# Substitutions at the interface of a minibinder against EngB

The starting design was a 70-residue minibinder directed at the probable GTP-binding protein EngB from Holosporaceae. All structures and effects on binding were computed with a model, not measured.

Target sequence: MIKVVNKTYFISELPENNKYEIAFIGRSNVGKSSLLNAILNHKISRVSKTPGCTRWLGYYQFKDISLIDLPGYGYAEMSKKRIGLIDTMIEKYLLSGRVNELWVLIDSRRGIMEIDLEIINFARENNVELKIISTKNDKKDVKIMEAYFYTSAKTKHGIDKITAYMNEINSNHSNHR

Starting design: MSVAEEIAELERQLRIYDAIVSSLLRRYTRVVRQGPKANEESDRLFRQLDYYLNKIDELEARLREARARQ

A model of the two together, with the target as the first chain:
Amino acid sequence: MIKVVNKTYFISELPENNKYEIAFIGRSNVGKSSLLNAILNHKISRVSKTPGCTRWLGYYQFKDISLIDLPGYGYAEMSKKRIGLIDTMIEKYLLSGRVNELWVLIDSRRGIMEIDLEIINFARENNVELKIISTKNDKKDVKIMEAYFYTSAKTKHGIDKITAYMNEINSNHSNHR
Amino acid sequence: MSVAEEIAELERQLRIYDAIVSSLLRRYTRVVRQGPKANEESDRLFRQLDYYLNKIDELEARLREARARQ
Repeated sequence: MIKVVNKTYFISELPENNKYEIAFIGRSNVGKSSLLNAILNHKISRVSKTPGCTRWLGYYQFKDISLIDLPGYGYAEMSKKRIGLIDTMIEKYLLSGRVNELWVLIDSRRGIMEIDLEIINFARENNVELKIISTKNDKKDVKIMEAYFYTSAKTKHGIDKITAYMNEINSNHSNHR
Repeated sequence: MSVAEEIAELERQLRIYDAIVSSLLRRYTRVVRQGPKANEESDRLFRQLDYYLNKIDELEARLREARARQ
């Protein structure tokens, strides 16, 4: 059973994690909300497109897996101080030890950019299990890149592979912390 | 209040909030790197930063509107 418990939180309000936790991160407009909608088969509330939203994180459940929707990064109109806040909050979350897998979403037409590499390198340096997810693969001019999953929320391409992966996690274990 | 006086007051308020955020952000970064033992303080700092950054966004919007009327 897919369960949507809450759609937005401050990081301090995340439920205690006693389940396998997958966090989703990526540049603003990478299609993160669309991908999560497709996985959950449920229309979720979007985090505001503009800075200043009072809700920072989304919390959802796919059976016994916690899905964390982290704030987007790299929005061009965001102030330096807000970028710093987001970066430090992401660092705190990744250093917390609660995340089992970090999924970095990359727009297939843009590929991995410098700002993505900063997060990828930080996760690797701190032994956070990382998966690259290529999004929007229904578009033209898709770049060649290595990814664990190749997806399109529009066409549902790759979604069945993601849900099969999550079902495998559920059937084969309980908590990993 | 004249448009010029409104602009000056908004600019003054922005300098105050900007200084507060700068100070809080430095402390937040430092506290986060202390690890989980400092989670209560880092959570409090995060909430304060979110509040003041929202205030800055509001003031900047008002400043842009006031400057457009000048």

Two binder helices lay against the target helix that runs through Lys81 to Lys92. From helix 1, binder Val21, Leu25, Tyr28 and Val32 packed along it, flanked by salt bridges from Asp18 to target Lys81 and from Arg33 to target Glu91. From helix 2, binder Phe46 sat among target Phe10, Trp56, Leu85 and Met89, while binder Asp43, Arg47 and Asp57 paired with target Lys92, Glu13 and Arg82, respectively. This design was the first reference, the running best on which each mutant was built and against which it was judged.

## Helix 2 and binder position 25

The first mutant, F46W+D50P, had a strongly negative predicted effect. In the reference, binder Phe46 occupied the hydrophobic patch and Asp50 hydrogen-bonded to target Trp56, but the mutant could not be placed reliably on the target. Proline may have disrupted helix 2, or tryptophan may have been too large for the patch.

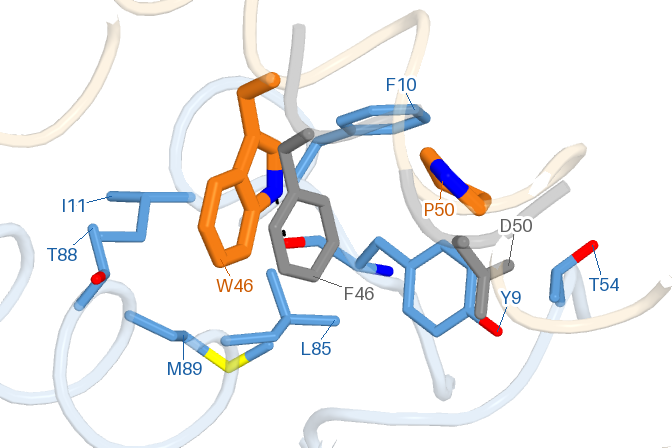
F46W+D50P near target Phe10, Leu85 and Met89, with old side chains in gray, new ones in orange and target residues in blue. In every panel, a dashed line is a polar contact in that particular model; the text goes by what most predictions agree on, which may be fewer bonds.

For N39V+S42L, the predicted effect was also strongly negative. Binder Ser42 had hydrogen-bonded to target Lys92, which Asn39 only grazed. No dependable binding mode emerged, so it is only an inference that nonpolar side chains suited the lysine's charged tip poorly.

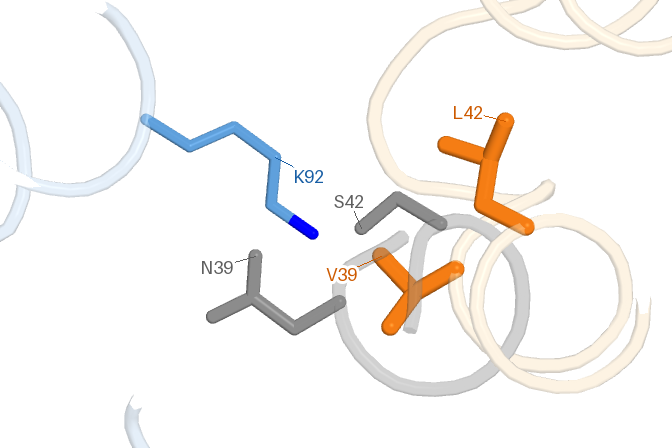
N39V+S42L beside target Lys92.

D50F alone gave a negative predicted effect. The new ring rested against target Tyr9, but the aspartate's hydrogen bond and packing with target Trp56 disappeared, and binder Phe46 lost touch with that tryptophan too. The new contact apparently did not repay those losses.

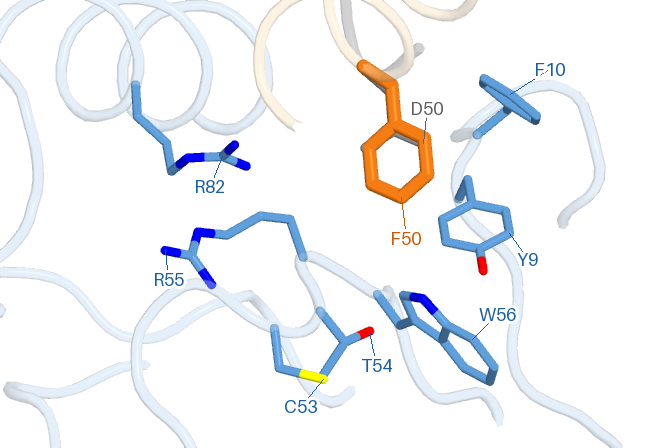
D50F among target Tyr9, Phe10, Trp56 and Arg82.

The predicted effect of L25Q+L49Y was negative. Binder Leu25 had covered target Lys81, Gly84 and Leu85, whereas glutamine merely brushed Gly84. Binder Tyr49 kept the contact with target Leu85, reached Lys81 and hydrogen-bonded to the backbone of both. Glycine leaves a flat spot on a helix, and losing its nonpolar cover may have outweighed these gains.

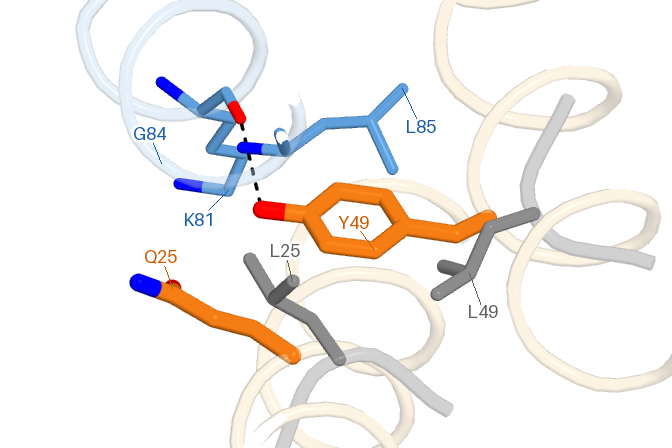
L25Q+L49Y facing target Lys81, Gly84 and Leu85.

Combining L25F+D50Y produced a strongly negative predicted effect. Aromatic rings replaced both the leucine over target Gly84 and the aspartate at target Trp56. Crowding was a possible cause, but the modelled complex was too uncertain to show it.

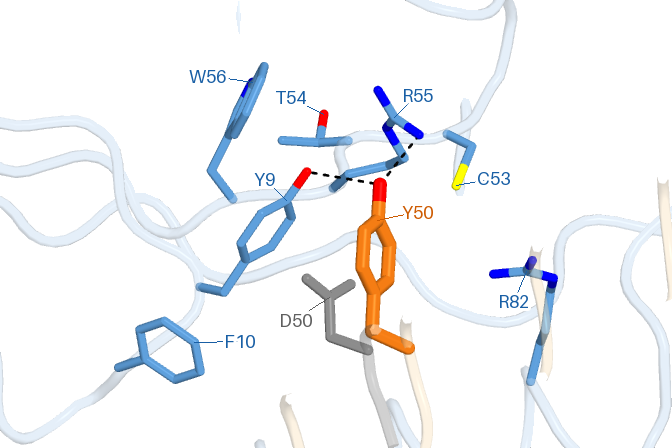
D50Y with target Tyr9, Phe10, Trp56 and Arg82.

With L49F+N54E, the predicted effect was again strongly negative. Binder Phe49 touched target Lys81 as well as Leu85, but binder Leu25 lost its own contact with Leu85, perhaps displaced by the ring. Binder Asn54 had hydrogen-bonded to target Arg82, which glutamate scarcely reached despite its complementary charge. The starting design was still the reference.

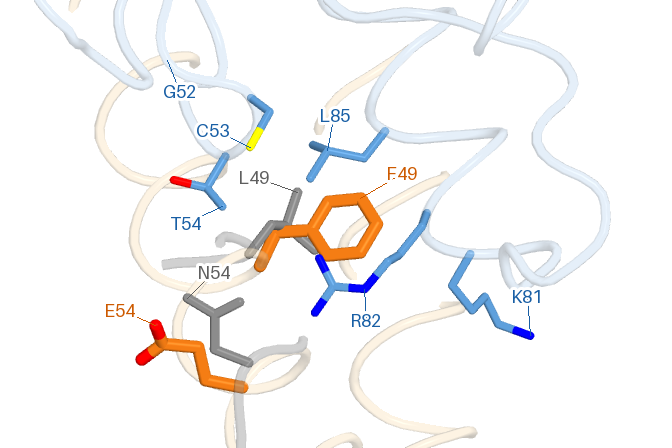
L49F+N54E near target Lys81, Arg82 and Leu85.

## Around target Thr88 and the flanking lysines

T29I had a positive predicted effect and was carried into the new reference. Binder Thr29 had hydrogen-bonded to target Thr88, and isoleucine packed against that residue instead. Both side chains are beta-branched, so the substitution kept a similar shape while adding nonpolar surface. A threonine offers a methyl group as well as a hydroxyl, and target Thr88 seemed better served here by packing.

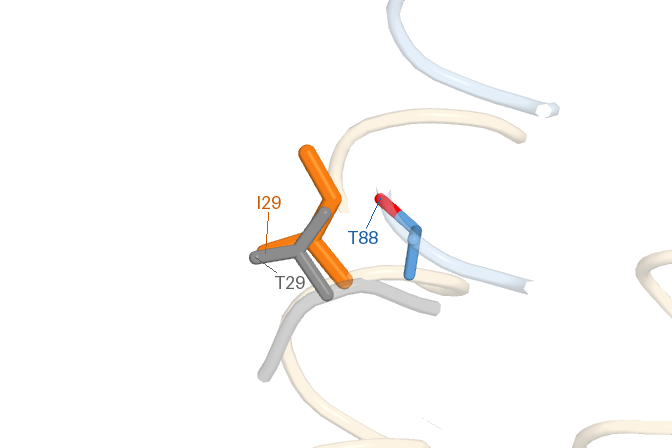
T29I beside target Thr88.

For S22D+D43T, the predicted effect was strongly negative. At binder position 22, a hydrogen bond to target Lys81 became a salt bridge. Binder Asp43, however, had held a hydrogen bond to target Ser12 and a salt bridge to Lys92, and threonine hardly met either. Losing this link between two target segments was a plausible cause, although neither substitution was tested alone.

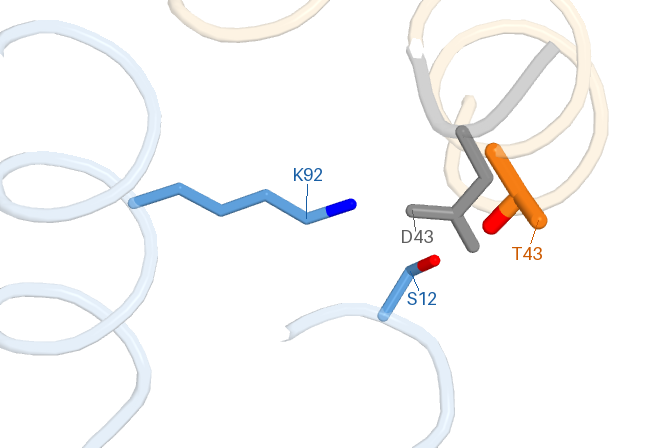
D43T with target Ser12 and Lys92.

## Target Arg82 and the hydrophobic patch

D50F, now on the reference carrying Ile29, had a negative predicted effect. Binder Asp50 had packed against target Trp56, and phenylalanine kept that contact while adding target Tyr9. The contacts did not explain this result.

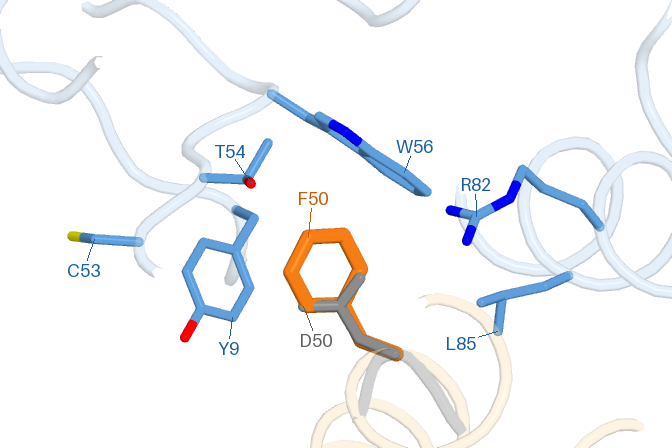
D50F near target Tyr9, Trp56, Arg82 and Leu85.

The predicted effect of L49T+D57E was positive, and both substitutions entered the reference. Binder Thr49 still lay against target Leu85, and Glu57 preserved the salt bridge to target Arg82. Their neighbours changed more: binder Asp50 left target Trp56 to pair with Arg82, and binder Leu53 gained packing with target Lys81 while losing a backbone hydrogen bond to Arg82. A smaller residue at 49 or a longer acid at 57 may have let helix 2 settle differently.

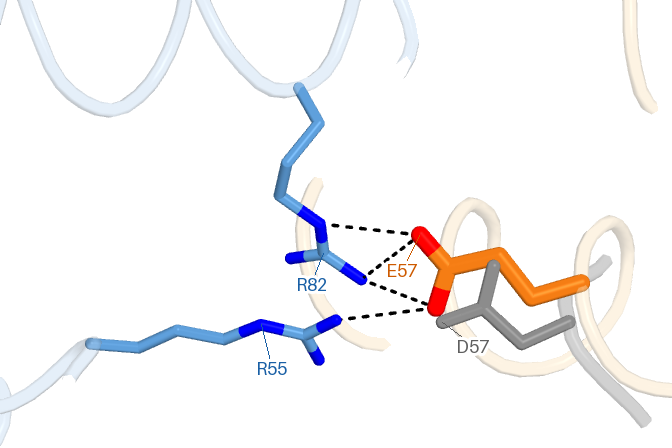
D57E with target Arg55 and Arg82.

F46V+L53Q gave a strongly negative predicted effect. Binder Phe46 had contacted target Phe10, Leu85 and Met89, and binder Leu53 had lain across target Lys81, Arg82 and Leu85. The mutant had no trustworthy placement, probably because shrinking one residue and making the other polar removed too much hydrophobic surface.

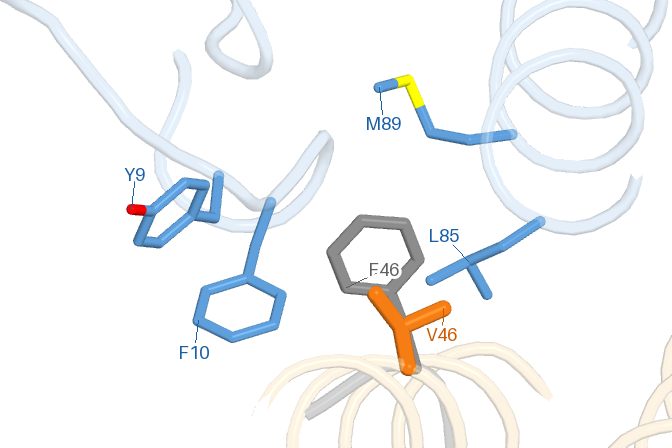
F46V laid onto the reference's pose, with target Tyr9, Phe10, Leu85 and Met89.

## The ends of the helix 1 contact

For V21Q+R33V, the predicted effect was negative. Binder Gln21 leaned on target Lys81 much as valine had, but Val33 made no lasting contact where arginine had paired with target Glu91. The missing salt bridge was the likelier cause, and a new hydrogen bond from binder Asp43 to the backbone of target Ser12 did not appear to compensate.

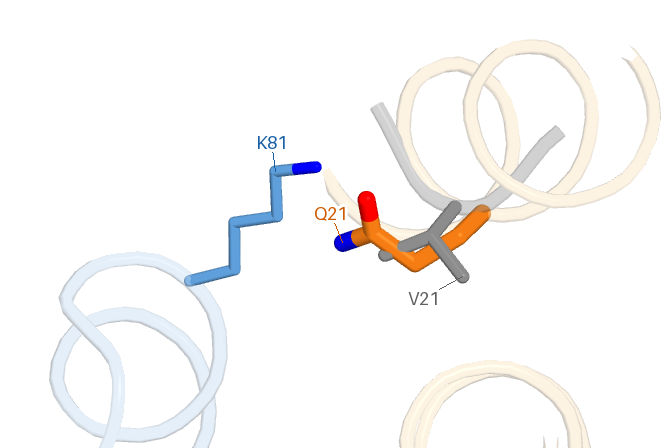
V21Q beside target Lys81.

V32Y+E57D also had a negative predicted effect. Binder Tyr32 retained the packing with target Thr88 and Lys92 and added packing and a hydrogen bond with Glu91, while Asp57 still paired with target Arg82. Elsewhere, binder Leu25 came away from target Leu85, binder Ile29 left target Thr88, and binder Asp43 lost its salt bridge to target Lys92. The larger ring may have gained local contacts at the expense of the overall fit, though the shorter acid could also have contributed.

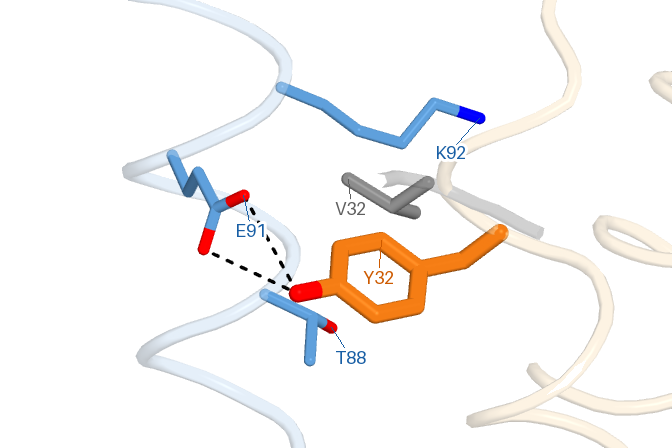
V32Y among target Thr88, Glu91 and Lys92.

## Around target Phe10, Leu85 and Met89

With F46Y+D50F, the predicted effect was positive, and this mutant became the reference. Binder Tyr46 kept the contacts with target Phe10, Leu85 and Met89. Binder position 50 exchanged its salt bridge to target Arg82 for packing against Tyr9, Phe10 and Leu85. At the rim, target Lys92 bonded to binder Asn39 in place of Ser42 and Asp43, and binder Arg47 gained a hydrogen bond to target Ser12.

In the two unfavorable D50F mutants, the ring had not packed against target Phe10 or Leu85, so a fuller fit into the patch may explain the reversal. That fit could have depended on Tyr46, on the intervening L49T+D57E, or on both.

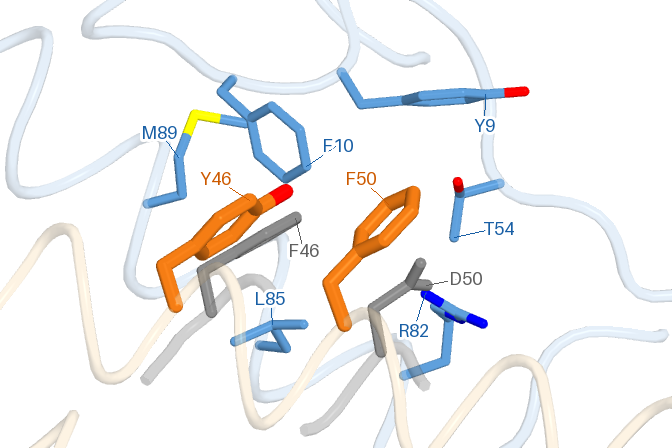
F46Y+D50F with target Tyr9, Phe10, Arg82, Leu85 and Met89.

The predicted effect of L25F+Y28F was strongly negative. Binder Phe28 touched the same target residues as tyrosine (Leu85, Thr88 and Met89), while position 25 shifted from target Lys81 to Gly84 and stayed on Leu85. Binder Ile29 lost target Thr88, and binder Arg33 lost its salt bridge to target Glu91. A ring at 25 may have levered helix 1 away, although a role for the missing hydroxyl at 28 was not excluded.

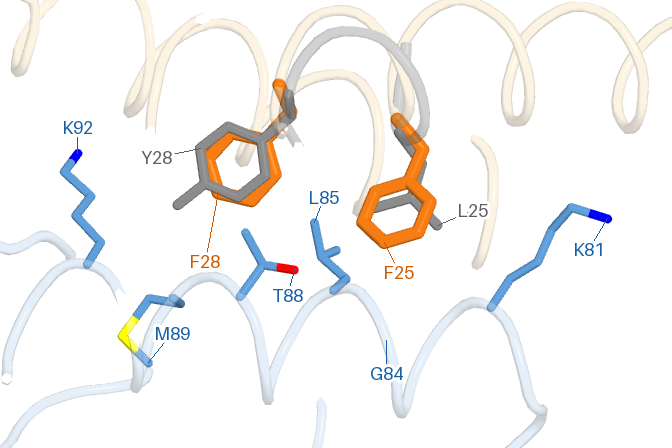
L25F+Y28F along target Lys81, Gly84, Leu85, Thr88 and Met89.

Y46N+T49V produced a negative predicted effect. Binder Val49 contacted target Leu85 as threonine had, but Asn46 reached only target Phe10, giving up Leu85 and Met89. The small polar amide probably could not span the patch as an aromatic ring did.

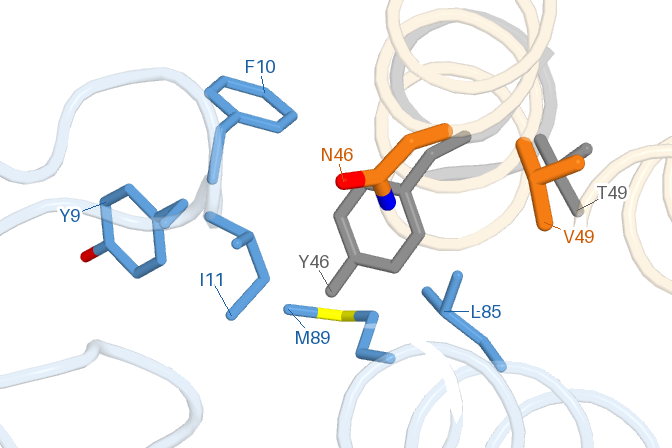
Y46N+T49V near target Phe10, Leu85 and Met89.

## The whole interface

The best design carried T29I+F46Y+L49T+D50F+D57E. Relative to the start, the predicted effect was strongly positive, and the interface was modelled with confidence.

Final design: MSVAEEIAELERQLRIYDAIVSSLLRRYIRVVRQGPKANEESDRLYRQTFYYLNKIEELEARLREARARQ

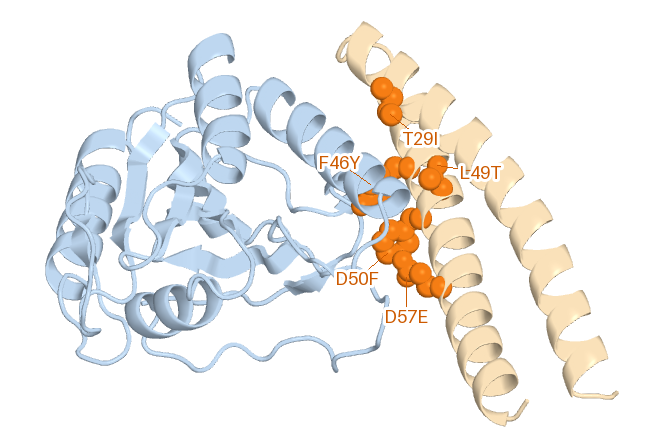
The final complex, with the target in pale blue, the binder in pale orange and side chains that differ from the start as orange spheres.

The predictions favored a largely nonpolar centre built around target Leu85. On the binder, this meant an aromatic ring at 46 spanning target Phe10, Leu85 and Met89, leucines at 25 and 53, Tyr28, a compact Val32, and isoleucine at 29 against target Thr88. Only T29I was shown to help on its own. The small Thr49 was favored together with Glu57, and Phe50 only alongside Tyr46 in that background.

Around this centre, the predictions favored polar partners for the target's charges: binder Asp18 and Ser22 for target Lys81, Arg33 for Glu91, Arg47 for Glu13, and Asn54 and Glu57 for Arg82, with binder Asn39, Ser42 and Asp43 in the region of target Ser12 and Lys92. Judging from paired substitutions, they disfavored proline in helix 2, large rings at 25, 32 or 49, small residues at 46, glutamine in place of the central leucines, and nonpolar replacements at the polar rim. Added contacts often failed to help when established ones were lost elsewhere.